A nanobody against LYR motif-containing protein 2

The surface this nanobody covers is mostly helical. It combines a patch of aromatic and aliphatic side chains with an acidic stretch and several polar amides, and it belongs to LYR motif-containing protein 2 from Neoptera.

Target sequence: MSEKMPQATMTLKQFMLRQQVLKLYRSFLRAIRDVPDEESRKELLEWARSDFKNNKHHTDEYAIKMLISHGERQLKQLQQNVAFSR

Starting nanobody: QVQLVESGGGLVQAGASLRLSCAASGSIYSDFLPEMGWYRQAPGKQRELVAAIILRLGRTNYADSVKGRFTISRDRAKNMVYLQMNSLKPEDTAVYYCNFKANTFGGRYESWGQGTQVTVSS

Modelled complex:
Amino acid sequence: MSEKMPQATMTLKQFMLRQQVLKLYRSFLRAIRDVPDEESRKELLEWARSDFKNNKHHTDEYAIKMLISHGERQLKQLQQNVAFSR
Amino acid sequence: QVQLVESGGGLVQAGASLRLSCAASGSIYSDFLPEMGWYRQAPGKQRELVAAIILRLGRTNYADSVKGRFTISRDRAKNMVYLQMNSLKPEDTAVYYCNFKANTFGGRYESWGQGTQVTVSS
């Protein structure tokens, strides 16, 4: 039996947080493009894609904020390591 | 939860080479960009970075005093990190510590080994 997700009841806050998650994900993809080693790029892309897929359907606002905070720390770490190598 | 065991230290003459090994127990590839590295501490001095590697990127960073002489490397299959030390100088005499750092969901995690002594005689 297929079950449809009742996304039509999403609050404005939930929608805004989902847009922040999508923005964060795109920032990851941009930062990963700057990694010079092809094998490292492939591994990081698979990690980011899997992480986003697993977390994109969260509806609990506190959980989403925690994931965003954690993802922002990871993004900063990646950006610092790419910038350092340039 | 990550435990580190160093080996390969010893007494050598100036100009010689040594290879330090760091064996990690536990999951070191579960985080996004885990870092492993070597630090050293000489008597009366503060612990200082020698070399670091970002495990997923292979990106290395070296102290200026060891550039061109030391090489950090990793072996994913064996859960190992190595420090190849060439052209050793008496100034390299120190206890060498392996370090692991990761940004976990609960915050920053850091683990240290017990250290291995390297002594370089003139």

Residues are numbered sequentially along each chain, without an antibody numbering scheme. All structures here are computer models, and every effect on binding is predicted from them rather than measured.

At the start, the binder's CDR1 rests F32 against target F28, L44, W47, Q74 and L78, with L33 alongside. CDR2 reaches target V35, S40, E43, W47 and N81, framework R76 pairs with target E43, and CDR3 places F105 on target M66, L67 and H70. Each trial alters the best design so far and is compared with it. Swaps are always in the binder.

Trial 1. The way I see it, R59->Q with F105->Y is a predicted non-event for binding. In CDR2, R59 only grazes target N81 and S85, whereas glutamine lies against N81 and hydrogen-bonds to its backbone. In CDR3, tyrosine keeps target L67 and H70 but loses M66. The changes may cancel or may each matter little, and neither swap is kept.

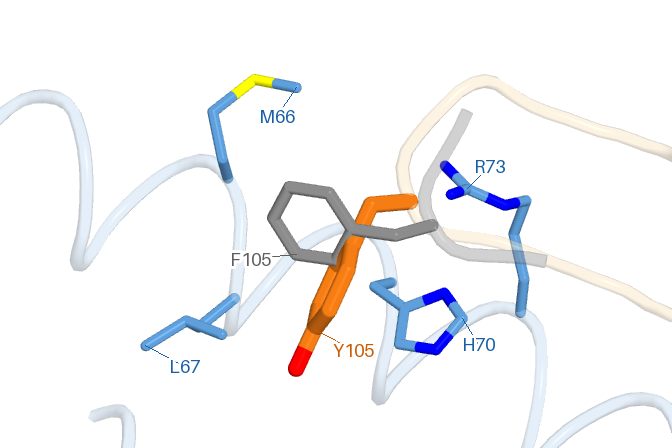
F105->Y near target M66, L67, H70 and R73, with the old side chain gray, the new one orange and target residues blue. Only one of the repeated predictions is pictured each time, with dashes for its possible hydrogen bonds; the text follows the consensus of the predictions, so the two can differ.

Trial 2. What L33->Y produces in the model is weaker binding. This CDR1 leucine sits against target Q77 and L78, and its backbone hydrogen-bonds to Q77. The tyrosine variant has no reliable pose, so its contacts cannot be read. The ring may be too bulky here, and leucine stays.

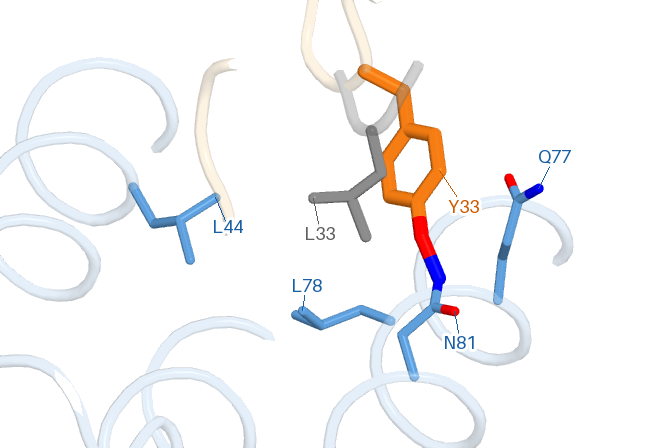
L33->Y beside target L44, Q77, L78 and N81.

Trial 3. What happens to predicted binding with N61->Y is that it stays put. N61, in CDR2, has no lasting contact with the target, while tyrosine reaches far enough to hydrogen-bond to target N81 and lean on F84. New contacts need not bring a net gain, and the swap is dropped.

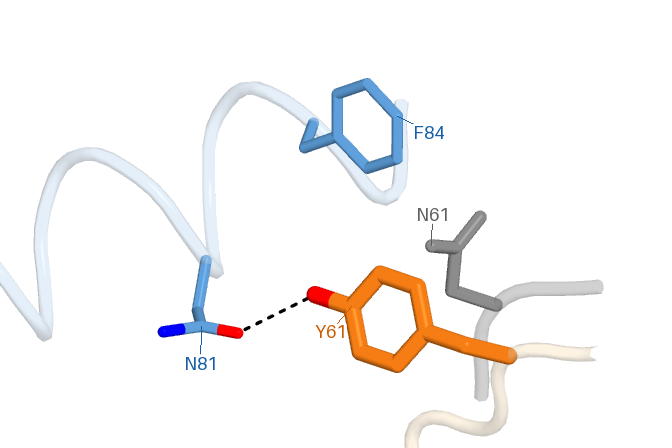
N61->Y with target N81 and F84.

Trial 4. The modelled interaction between the target and the F105->Y variant is essentially unaffected. Tested alone, tyrosine retains only L67 from the target's M66, L67 and H70 patch. This suggests that the exact fit of the ring matters little. F105 remains.

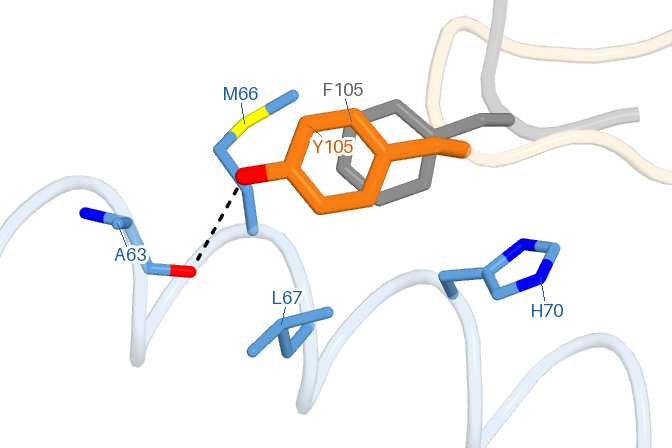
F105->Y near target A63, M66, L67 and H70.

Trial 5. As I read the prediction, R56->L with L57->F leaves binding about where it was. Leucine at CDR2 position 56 trades the salt bridge to target E43 and contact with W47 for packing on S40 and L44, keeping the backbone hydrogen bond to S40. Phenylalanine at 57 retains target V35 and N81 and adds L78, V82 and S85, but loses its own backbone bond to S40. Binder L33 also comes off target L78. Gains and losses may balance, and the pair is set aside.

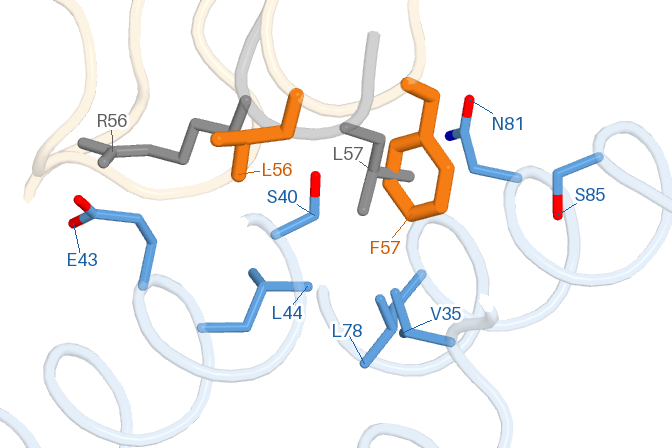
R56->L and L57->F among target V35, S40, E43, L44, L78, N81 and S85.

Trial 6. What L33->D with N61->M yields is weaker predicted binding. The model finds no dependable placement for this variant. Since N61 has no steady contact to lose, the likelier cause is a charged aspartate where leucine covered target Q77 and L78, though the pairing prevents a firm assignment. Both are discarded.

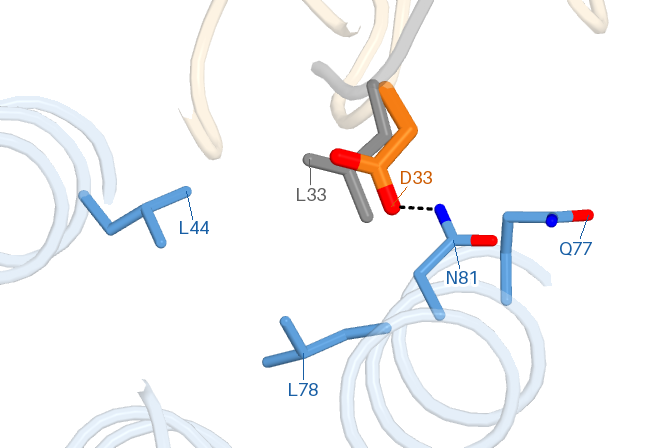
L33->D beside target L44, Q77, L78 and N81.

Trial 7. With T60->K, computed binding holds roughly level. Neither threonine nor lysine at this CDR2 position touches the target consistently, so the added charge presumably has no partner. T60 stays.

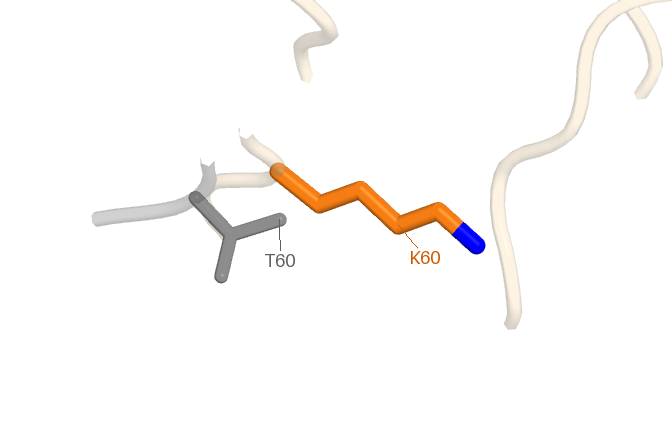
T60->K, with no target residue close enough to be drawn.

Trial 8. The predicted interaction between the target and the R56->K variant is little changed. Lysine keeps the backbone hydrogen bond to target S40 and rests on L44, but gives up the E43 salt bridge and the W47 contact. As in trial 5, those arginine contacts appear replaceable. Arginine nevertheless stays, as nothing is gained.

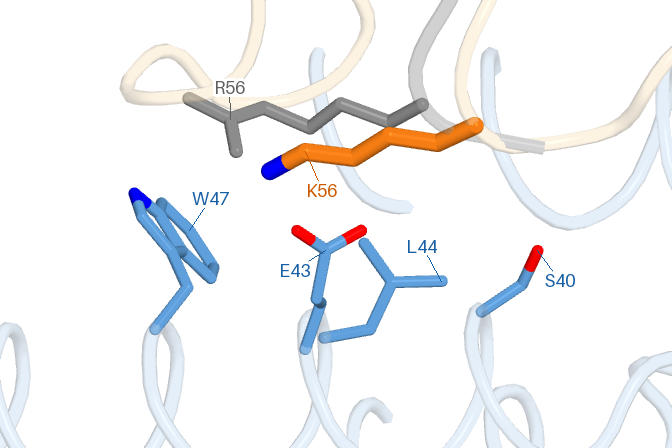
R56->K with target S40, E43, L44 and W47.

Trial 9. To my eye, N61->L is a non-event for modelled binding. Like asparagine, leucine forms no steady contact with the target. Together with trial 3, this suggests a tolerant position at the edge of the site. The swap is not kept.

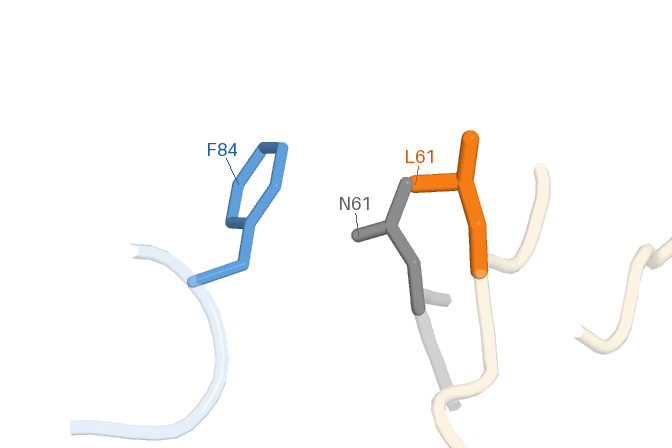
N61->L near target F84.

Trial 10. What F105->N produces, where the target is concerned, is practically unaltered predicted binding. The small amide replaces the ring's packing on target M66, L67 and H70 with a hydrogen bond to H70. An aromatic side chain seems unnecessary here, but the best design so far is unchanged.

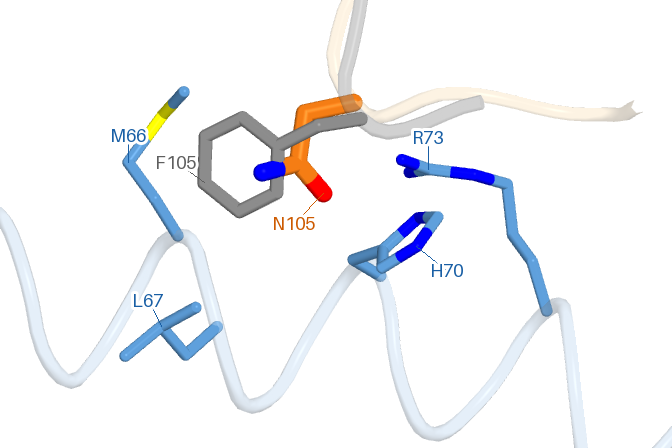
F105->N near target M66, L67, H70 and R73.

Trial 11. What happens to computed binding with L33->K is that it goes down. Again no trustworthy pose emerges to compare with leucine's hold on target Q77 and L78. A ring and both signs of charge have now fared worse at 33, hinting that shape and nonpolar character both count. Leucine is retained.

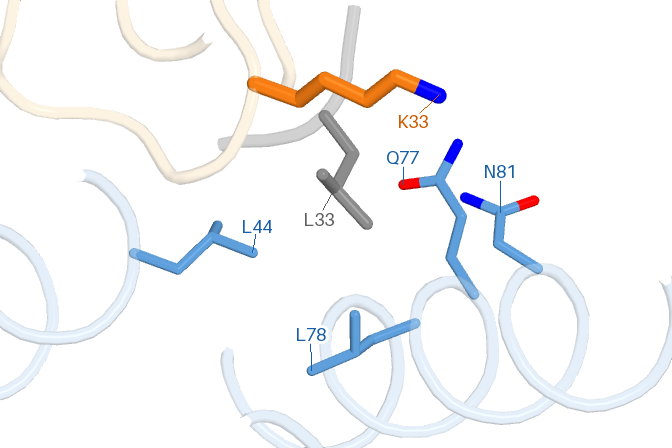
L33->K beside target L44, Q77, L78 and N81.

Trial 12. The interaction between the target and the variant carrying Y29->N and F105->L is predicted to benefit. In CDR1, Y29 has no stable contact, whereas N29 makes a backbone hydrogen bond to target W47. L105 covers target M66, L67 and H70, as phenylalanine did. Elsewhere, binder D31 gains a hydrogen bond to target Q74, and framework R74 a salt bridge to target E43. CDR1 may be settling differently, but neither swap is tested alone, so neither can take the credit. This becomes the best design so far.

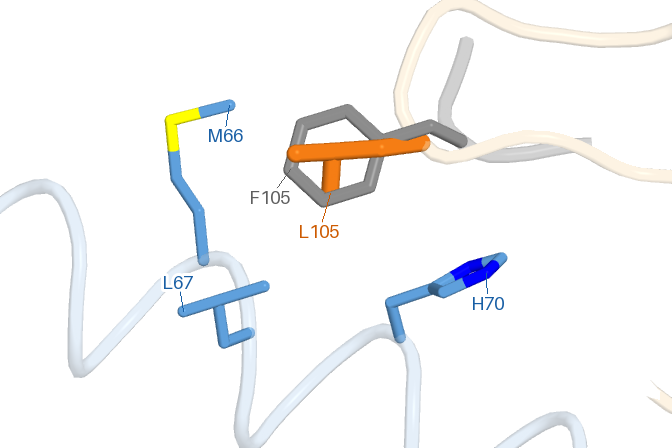
F105->L with target M66, L67 and H70.

Trial 13. The way I see it, G58->R is a gain for predicted binding. The CDR2 glycine makes no steady contact. Arginine lies along target E39, hydrogen-bonds to its backbone and to S40, and forms a salt bridge with E43. Binder R76 shifts away from target D37 and E39, packing on E43 and pairing with E46, while binder D31 loses its bond to Q74. A long, positive side chain plausibly suits this acidic stretch, and R58 is carried forward.

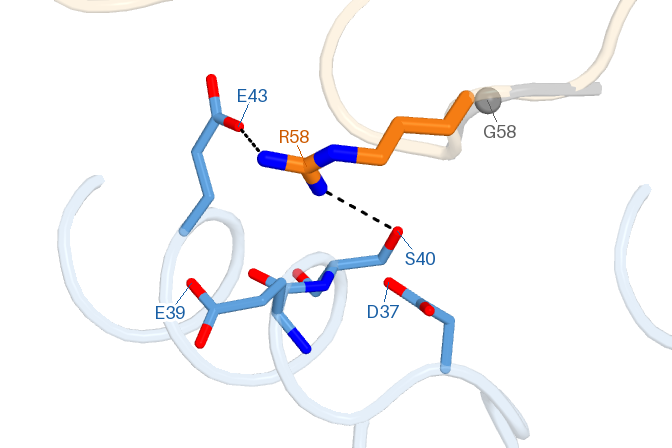
G58->R with target D37, E39, S40 and E43.

Trial 14. What D31->F gives in the model is much the same binding. In the best design so far, this CDR1 aspartate makes a backbone hydrogen bond to target W47. Phenylalanine merely brushes W47, and neighbouring binder F32 loses target L44. Being near a tryptophan does not guarantee useful ring stacking, and D31 stays.

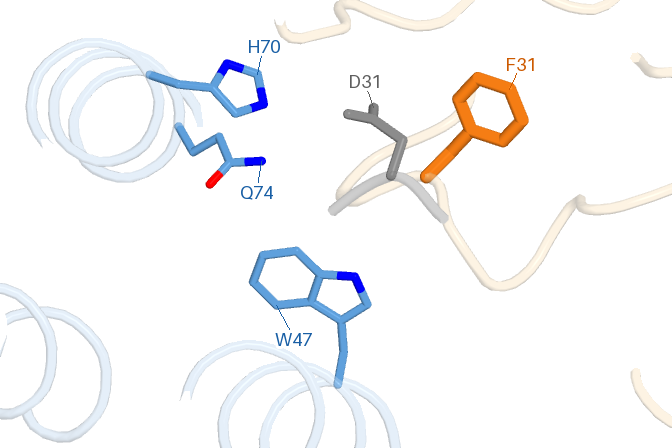
D31->F near target W47, H70 and Q74.

Trial 15. With L33->Q, predicted binding goes down sharply. Glutamine hydrogen-bonds to target N81 but abandons leucine's packing on Q77 and L78, and binder D31 loses its backbone bond to W47. New contacts from binder N103 to target Q77 and from L105 to L67 do not make up the difference. Even an uncharged residue of similar size falls short, which points to the value of nonpolar packing here. The swap is rejected.

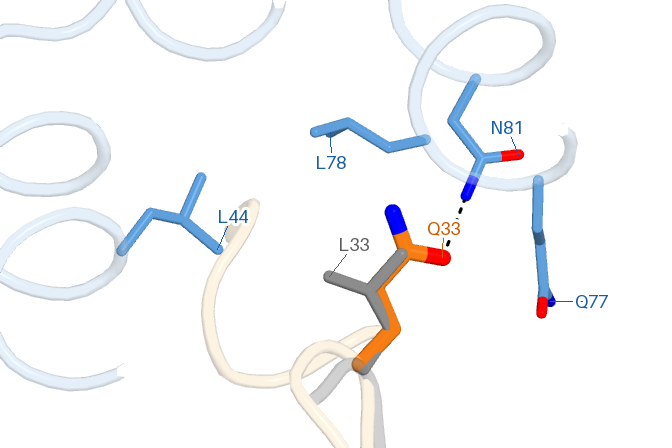
L33->Q beside target L44, Q77, L78 and N81.

Trial 16. The modelled interaction between the target and the F32->V variant benefits. Valine keeps the CDR1 contacts with target F28, W47 and Q74 but no longer reaches L44 or L78. Binder S30 gains a backbone hydrogen bond to target H70 and L33 extends onto N81, while D31 loses its bond to W47 and R58 its bond to the E39 backbone. The contacts alone do not explain the gain, though a smaller side chain may let the loop seat more comfortably. V32 joins the best design so far.

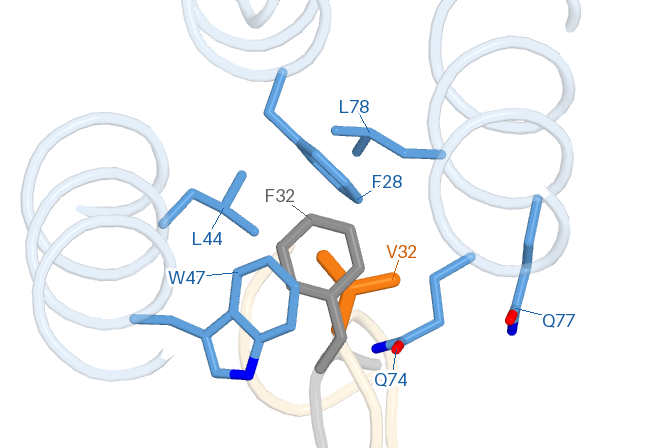
F32->V among target F28, L44, W47, Q74, Q77 and L78.

Trial 17. On my reading, L57->F is a loss for predicted binding. The ring preserves leucine's contacts with target V35, N81 and S40 and adds V82 and S85. In CDR1, S30 loses its bond to target H70, while D31 gains bonds to W47 and Q74. The cause is not evident from these contacts. The same swap was neutral alongside R56->L in an earlier design, so its effect may depend on context. L57 stays.

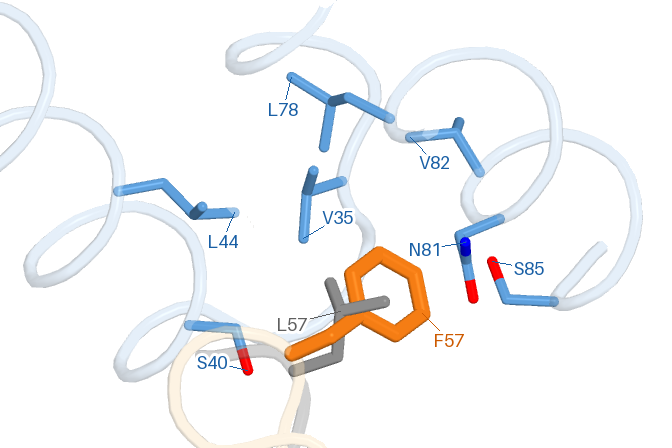
L57->F among target V35, S40, L44, L78, N81, V82 and S85.

The overall best is the design from trial 16, carrying Y29->N, F32->V, G58->R and F105->L. It is predicted to bind far better than the start, with a confidently modelled interface.

Final nanobody: QVQLVESGGGLVQAGASLRLSCAASGSINSDVLPEMGWYRQAPGKQRELVAAIILRLRRTNYADSVKGRFTISRDRAKNMVYLQMNSLKPEDTAVYYCNFKANTLGGRYESWGQGTQVTVSS

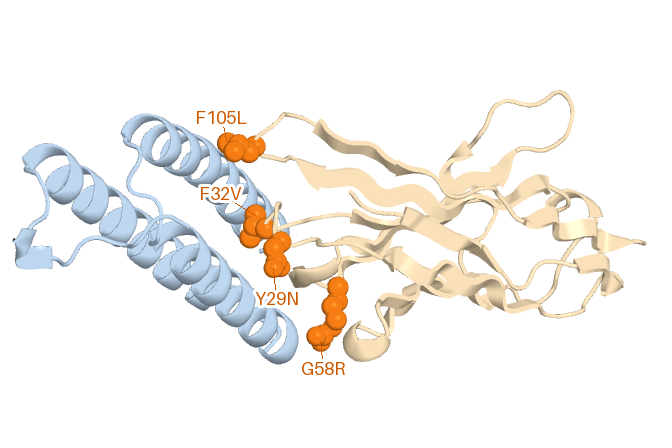
The final complex, with the target pale blue, the binder pale orange and side chains that differ from the start as orange spheres.

The predictions favor compact nonpolar side chains in CDR1: valine at binder position 32 against target F28, W47 and Q74, and leucine at 33 against Q77, L78 and N81. Position 33 is the most sensitive one tested, as every variant with an aromatic, charged or polar replacement fares worse. Nearby, the backbones of binder N29 and S30 hydrogen-bond to target W47 and H70.

Along the acidic stretch, the models favor arginines. Binder R56, R74 and R76 pair with target E43, and R76 also with E46. R58 earns its place, although in the final model its only steady contact is packing on E39. Position 56 tolerates substitution, with its backbone bond to target S40 persisting throughout. Leucine is preferred at 57, against target V35 and N81, while binder R59 and N103 hydrogen-bond to target N81 and Q77.

Binder position 105, over target M66 and H70, accepts varied side chains, and the swaps at 31, 60 and 61 offer no predicted gain. The things to avoid are replacing L33 and adding bulk merely to collect contacts, since the smaller residue is favored at both 32 and 57 in the final design.